User: The target is ATP synthase subunit delta from the FCB group.

Target sequence: MAKSTDISYRYANAWLDAADELGLLKQVREEIGDLQSLIHDSEELADFLKDRSIPRDAKQRIVSEMFEGKLQGITHNFLLLLVSKQRERLLAEILETCCMILDERDGIVNAEVSSAVGLSSAQKDLLKTKLESYTGKHIRMQTRVDPDIVGGFAVRVGDLVFDSSLAVQLQQMRHALIG

Starting minibinder: MSFSEKKVEKRLEKLLKKAEQRLKKLEKEEKKGDKGKIKLQLKVVKGLIKSAREIIYELREKRKKQ

Modelled complex:
């Protein structure tokens, strides 16, 4: 996993840098999303990418036919390069890495918010504003309901975790009563 | 045809079967007018089917000439 991450980072950076140099970054951003959805929704494609028994030349023929005329030339050539280097099984990871690199370049930080009950639009807006003030960056929030959270919510932003769970609230109340 | 070529043919037949099932589902979704992104999925699965069929055909023709 750690070694795959390093390789995926190198491929993602090389691909994005080439796309940027050719003035195609906007198109490649779109294609990254399209390819992610394709892999996620297509069991046959995921199986194909991981299958080690299909010869390289056959895989290259299949990849070439699948994407002919639908992708930028740089993207099509990148997929063929991955097959030639026996790295096509990493494509999903490479695409995720591209998203992380692009978010970093755009000054976007992802925040995961878990709460016992759904947050209102007003609560989401307030939390986003506070997180943007704290980080100095744009926040992309993803919220989910986790019934195992006992009151309040938990927020993960990168390596930072903010927790307003019941346990923390009780500790804060204890301090107020003693203090 | 070699043992490894028979194994490749079998793998491609399995892949083809899954792709054909996926194609049927995508065609139903397209007729419902559900998603513009279905167009890429249709193109890709059709390309997979076409290429897998061609390779399987070539392997079978090679066996006939032996």
């Amino acid at each position: 996993m750690a070694k795959s991450t390093d390789i995926s980072y190198r491929y993602a950076n090389a691909w994005l840098d080439a796309a940027d140099e050719l003035g195609l970054l906007k198109q490649v951003r779109e294609e990254i999303g399209d390819l992610q959805s394709l892999i996620h929704d297509s069991e046959e494609l995921a199986d194909f990418l991981k299958d080690r028994s299909i010869p390289r030349d056959a895989k290259q023929r299949i990849v070439s036919e699948m994407f002919e005329g639908k992708l930028q030339g740089i993207t099509h050539n990148f997929l063929l390069l991955l097959v030639s280097k026996q790295r096509e099984r990493l494509l999903a990871e490479i695409l995720e890495t591209c998203c992380m690199i692009l978010d970093e370049r755009d000054g976007i930080v992802n925040a995961e918010v878990s709460s016992a009950v759904g947050l209102s639009s007003a609560q989401k807006d307030l939390l986003k504003t506070k997180l943007e003030s704290y980080t100095g960056k744009h926040i992309r929030m993803q919220t989910r309901v986790d019934p195992d959270i006992v009151g309040g919510f938990a927020v993960r932003v990168g390596d930072l975790v903010f927790d307003s769970s019941l346990a923390v609230q009780l500790q804060q109340m204890r301090h107020a009563l003693i203090g | 045809m070699s043992f490894s070529e028979k194994k490749v043919e079998k793998r491609l037949e399995k892949l083809l079967k899954k792709a054909e099932q996926r194609l049927k589902k995508l065609e139903k979704e397209e007729k419902k007018g559900d998603k513009g992104k279905i167009k890429l999925q249709l193109k890709v699965v059709k390309g997979l089917i076409k290429s897998a069929r061609e390779i399987i055909y070539e392997l079978r023709e090679k066996r006939k000439k032996q």

Reply: All structures and binding effects here are computed estimates, and it would take experiments to confirm them.

User: What happens when the binder's Arg22 goes to Ser?

Reply: It ranks far worse than the start. Arg22, on the binder's first helix, hydrogen-bonds to the backbone of target Asp41 and lies against Glu44. With serine, no reliable bound arrangement emerges, perhaps because this acidic patch needs a long, positive side chain.

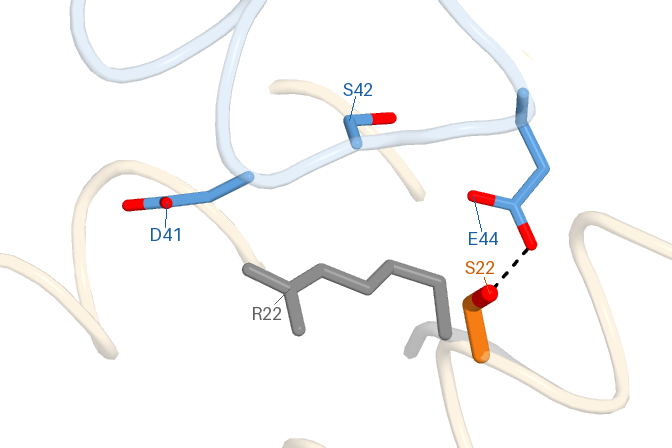
Binder Arg22 to Ser near target Asp41, Ser42 and Glu44, with the old side chain gray, the new one orange and target residues blue. Throughout, dashed lines are the polar contacts of just the one model drawn; the text goes by what most predictions agree on, which may be fewer bonds.

User: And Ile55 to Phe, on the second helix?

Reply: Predicted affinity is much lower. Ile55 nestles against target Ala58, Arg61 and Ile62, whereas the phenylalanine variant cannot be placed with confidence. A rigid ring may be too bulky here.

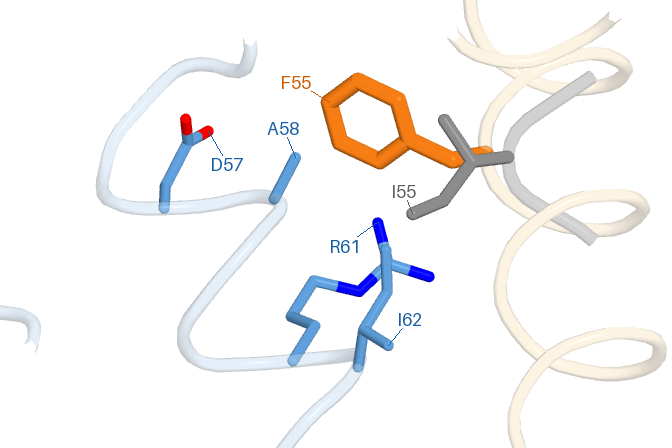
Binder Ile55 to Phe beside target Ala58, Arg61 and Ile62.

User: What about Leu48 to Met, on the same helix?

Reply: This ranks better and becomes the running best. Leucine touches only target Met66; methionine keeps that contact and reaches Glu44, Leu45 and Ile62. Its flexible, unbranched chain probably fills this largely hydrophobic space more fully.

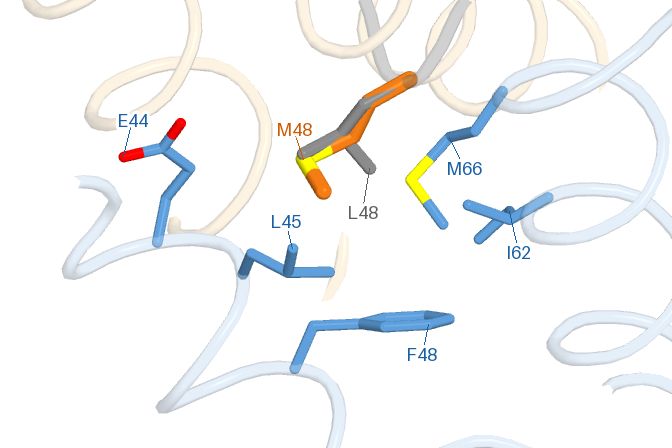
Binder Leu48 to Met among target Glu44, Leu45, Ile62 and Met66.

User: With Met48 in place, how does Leu12 to Met fare?

Reply: It ranks far below the running best. Leu12, on the first helix, rests on target Ile54. Methionine adds Ile62, but the binder's Ile55 loses touch with target Arg61. The extra reach may disturb neighboring packing.

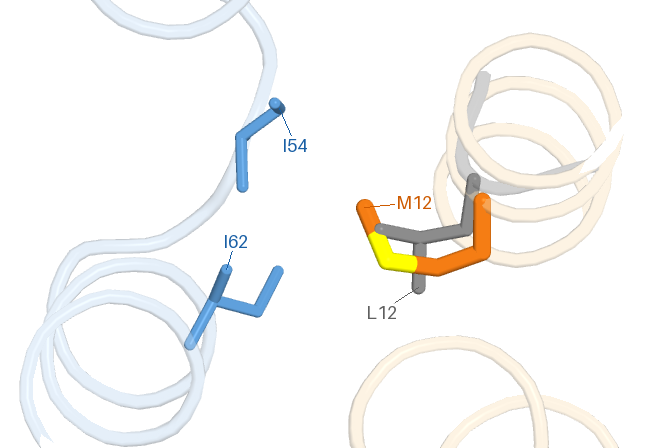
Binder Leu12 to Met near target Ile54 and Ile62.

User: What does Leu40 to Ala do?

Reply: Predicted affinity falls sharply. Leu40, on the second helix, leans on target Asp34 and Lys70, while alanine only grazes Leu38. The binder's Arg22 gains a salt bridge to target Glu44, but its Arg11, Leu12 and Gln41 lose their contacts with target Asp51, Ile54 and Leu38, respectively. Bulk at position 40 seems to steady the wider interface.

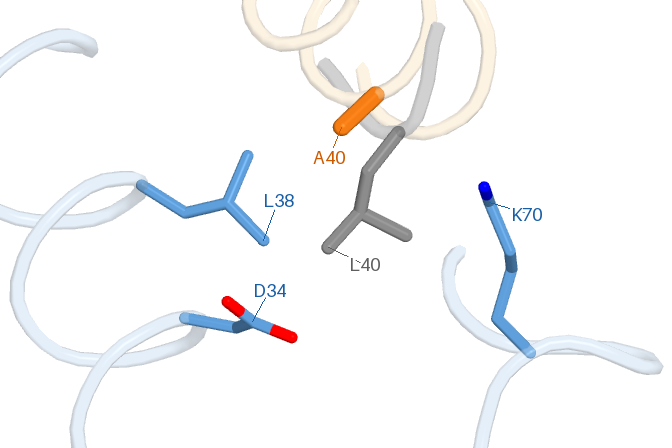
Binder Leu40 to Ala near target Asp34, Leu38 and Lys70.

User: How about Arg22 to Leu?

Reply: The design ranks much worse, with no dependable binding geometry. Leucine offers more hydrocarbon than serine, yet neither side chain can replace arginine's hydrogen bond to target Asp41 or complement the charge of Glu44. That suggests the arginine's polar tip matters.

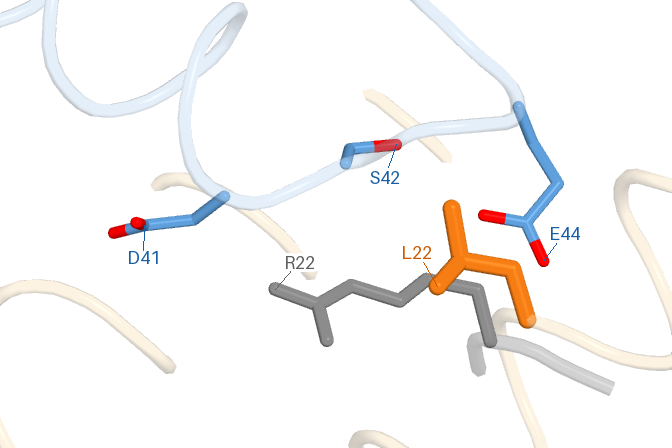
Binder Arg22 to Leu near target Asp41, Ser42 and Glu44.

User: And Val45 to Ile, on the second helix?

Reply: Predicted affinity is far lower. Val45 only brushes target Glu44, and isoleucine finds no lasting partner. The binder's Leu12 also lets go of target Ile54, and its Met48 of Glu44. The added carbon may shift the helices, though the contacts leave the cause unclear.

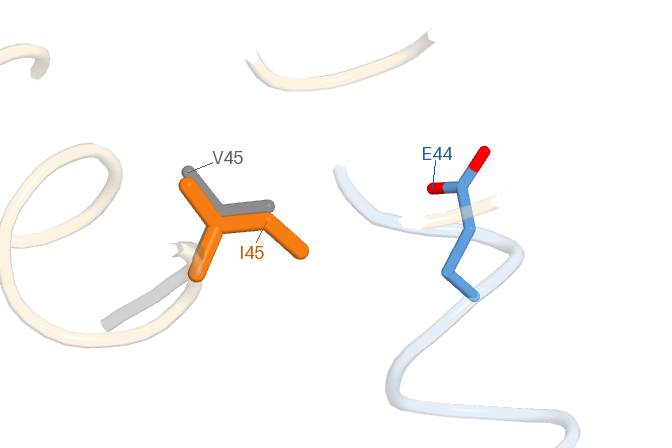
Binder Val45 to Ile beside target Glu44.

User: What comes of Glu58 to Phe?

Reply: It ranks far worse. Glu58, on the second helix, forms a salt bridge with target Arg61. Phenylalanine makes no consistent target contact, so the swap appears to give up a charge pair for nothing.

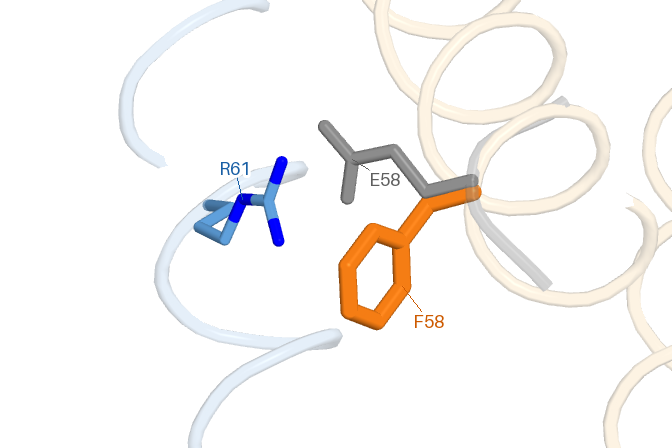
Binder Glu58 to Phe beside target Arg61.

User: What about Lys18 to Phe, on the first helix?

Reply: The swap brings much lower predicted affinity. Lysine's salt bridge to target Asp47 gives way to a ring resting against the same residue. An uncharged ring is probably a poor partner for that carboxylate.

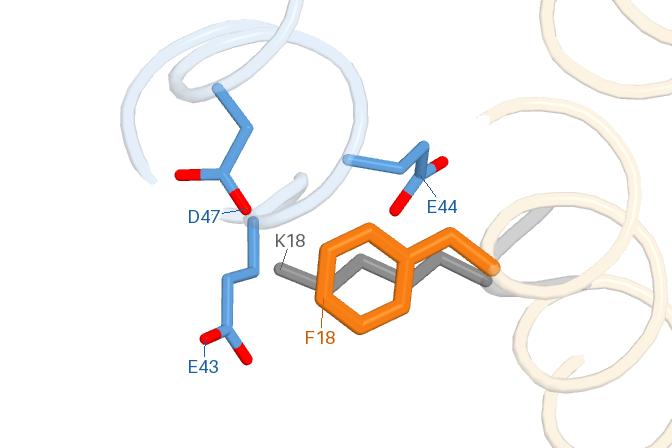
Binder Lys18 to Phe near target Glu43, Glu44 and Asp47.

User: How does Leu40 to Trp compare?

Reply: Predicted affinity is higher, making this the running best. Where leucine meets target Asp34 and Lys70, tryptophan spreads across Asp34, Leu38, Phe67 and Leu71 and hydrogen-bonds to the Lys70 backbone. A broad ring with an NH donor plausibly suits this hydrophobic patch and its polar edge. Elsewhere, the binder's Lys18 gains contact with target Glu44, and its Arg22 forms a salt bridge with target Asp41, while its Gln41 loses a hydrogen bond to that aspartate.

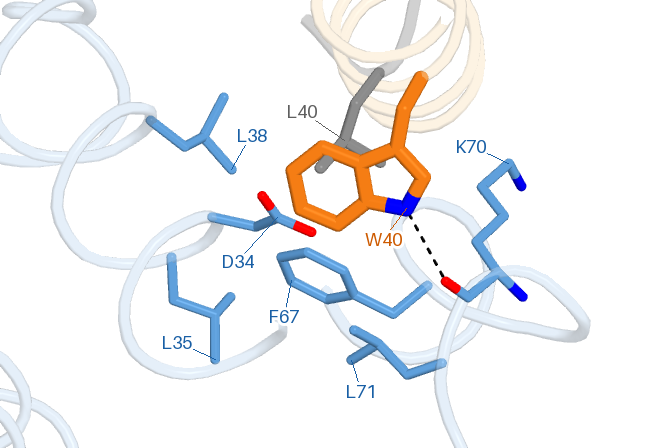
Binder Leu40 to Trp among target Asp34, Leu38, Phe67, Lys70 and Leu71.

User: Building on Met48 and Trp40, what does Lys43 to Ala do?

Reply: The ranking hardly moves, so the running best stands. Both side chains touch target Lys70 from the second helix, suggesting that lysine's length and charge add little here.

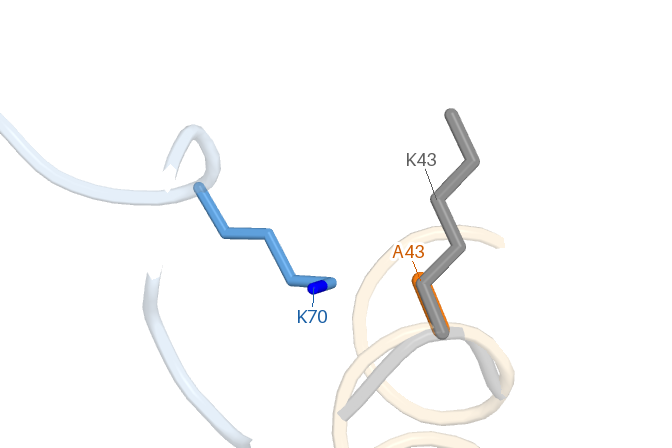
Binder Lys43 to Ala beside target Lys70.

User: And Ala19 to Lys, on the first helix?

Reply: That ranks far worse. Ala19 just skims target Glu44, and with lysine the complex has no trustworthy placement. Although the nearby target surface is acidic, there may be no room for a long side chain.

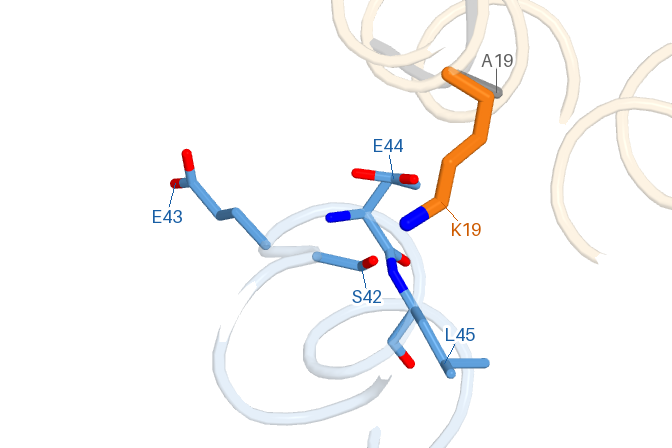
Binder Ala19 to Lys, with the variant laid onto the earlier design's pose, near target Ser42, Glu43, Glu44 and Leu45.

User: What happens with Lys18 to Arg?

Reply: Predicted affinity is about the same, and lysine stays. In the running best, Lys18 forms salt bridges with target Glu43 and Asp47 and lies against Glu44. Arginine does likewise, though the binder's Arg22 loses its salt bridge to target Asp41. Set beside the phenylalanine result, this points to positive charge as the requirement at position 18.

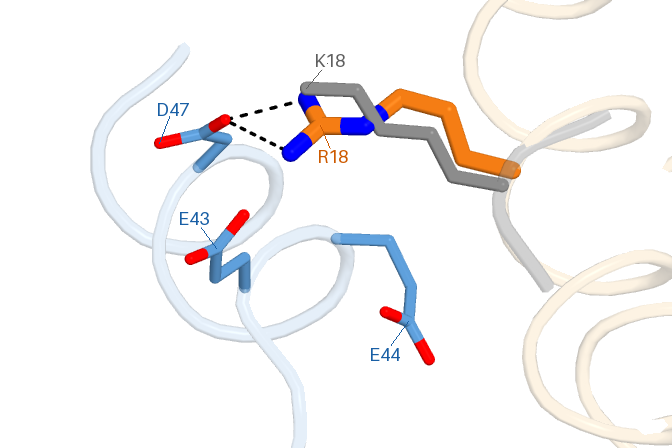
Binder Lys18 to Arg near target Glu43, Glu44 and Asp47.

User: How about Leu12 to Trp?

Reply: It ranks much worse. Tryptophan keeps leucine's contact with target Ile54 and adds Ala58 and Ile62, while the binder's Met48 picks up target Phe48. However, the binder's Val8 comes off target Pro55, and its Ile55 off Ala58 and Arg61. As with methionine, a longer side chain seems to gain contacts at its neighbors' expense.

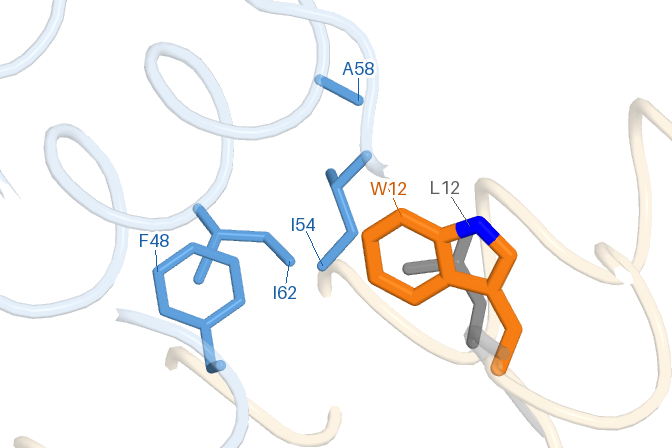
Binder Leu12 to Trp among target Phe48, Ile54, Ala58 and Ile62.

User: And Lys37 to His, on the second helix?

Reply: The two rank about level, so the swap is not kept. Lys37 has only a glancing contact with target Asp34, and histidine has no steady one, so the position looks peripheral. The salt bridge from binder Arg22 to target Asp41 again disappears at little apparent cost.

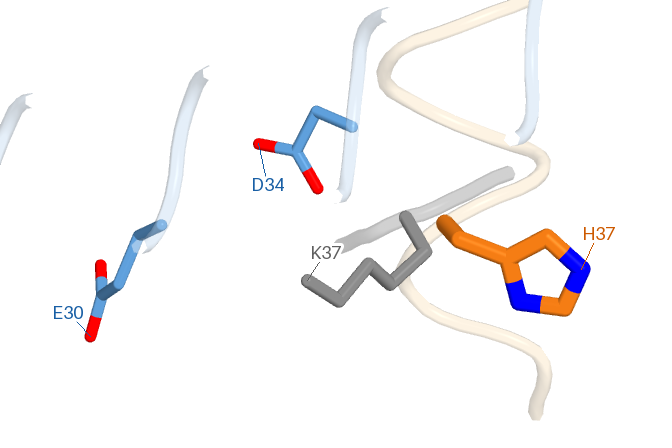
Binder Lys37 to His near target Glu30 and Asp34.

User: What does Trp40 to Gln do?

Reply: Predicted affinity drops steeply. Glutamine still touches target Asp34 but gives up Leu38, Phe67, Leu71 and the hydrogen bond to the Lys70 backbone. Binder Arg22 also loses its salt bridge to target Asp41. Like alanine, glutamine probably offers too little hydrophobic surface for this patch.

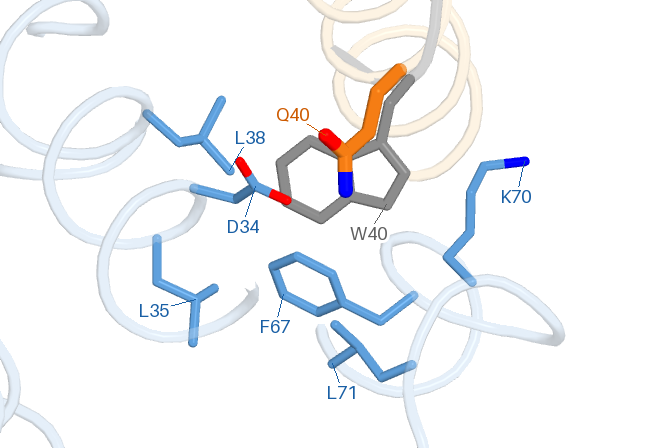
Binder Trp40 to Gln among target Asp34, Leu38, Phe67, Lys70 and Leu71.

User: What about Ser51 to Gly, on the second helix?

Reply: It ranks about the same, and serine is retained. Ser51 sits against target Ile62 and Glu65, which glycine scarcely reaches. The binder's Glu54 also comes near the like-charged target Glu65, and its Trp40 loses target Leu71. These changes look unfavorable, so the contacts don't explain the even result.

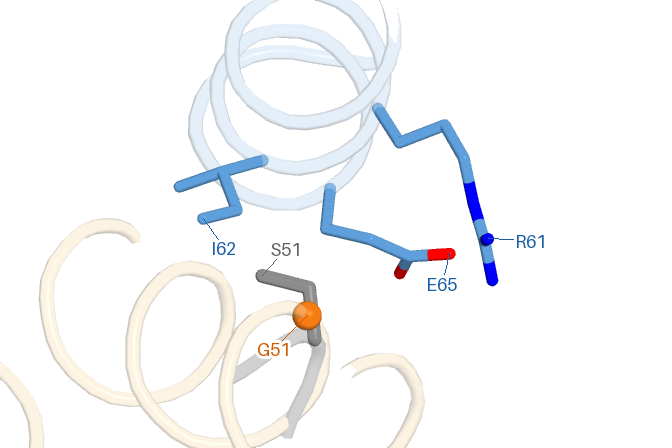
Binder Ser51 to Gly near target Arg61, Ile62 and Glu65.

User: And Lys7 to Asn, on the first helix?

Reply: Predicted affinity is essentially unchanged, leaving the running best as it is. Lys7 rests on Ser53 in a target loop, which the shorter asparagine only brushes. That contact seems to contribute little.

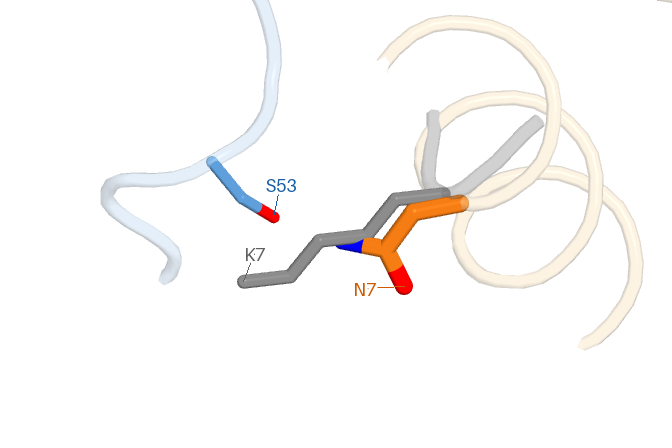
Binder Lys7 to Asn beside target Ser53.

User: Which design is best overall?

Reply: The one carrying Leu48 to Met and Leu40 to Trp. It ranks far better than the start, and its interface is predicted with confidence.

Final sequence: MSFSEKKVEKRLEKLLKKAEQRLKKLEKEEKKGDKGKIKWQLKVVKGMIKSAREIIYELREKRKKQ

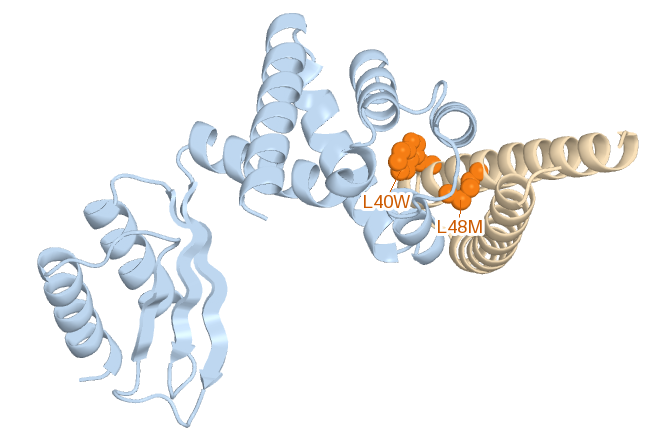
The whole final complex, with the target pale blue, the binder pale orange and the changed side chains, Trp40 and Met48, as orange spheres.

User: What does this target want from a binder?

Reply: The predictions favor hydrophobic side chains sized to each site. On the binder's second helix, that means a large aromatic at position 40 against target Leu38, Phe67 and Leu71, flexible methionine at 48 against Leu45 and Met66, and isoleucine at 55 against Ala58, Arg61 and Ile62. On the first helix, it means leucine at 12 against target Ile54. The binder's Val8, Leu15 and Val44 also pack into the interface, but no swap tests them.

The predictions also favor complementary charges: binder Arg22 facing target Asp41 and Glu44, lysine or arginine at 18 facing Glu43 and Asp47, and binder Glu58 facing target Arg61. Binder positions 7, 37, 43 and 51 tolerate the swaps tried.

They disfavor removing those charges, putting a small or polar residue at binder position 40, and lengthening or enlarging the side chains at 12, 19, 45 or 55. Added contacts appear to help when the neighboring packing stays in place.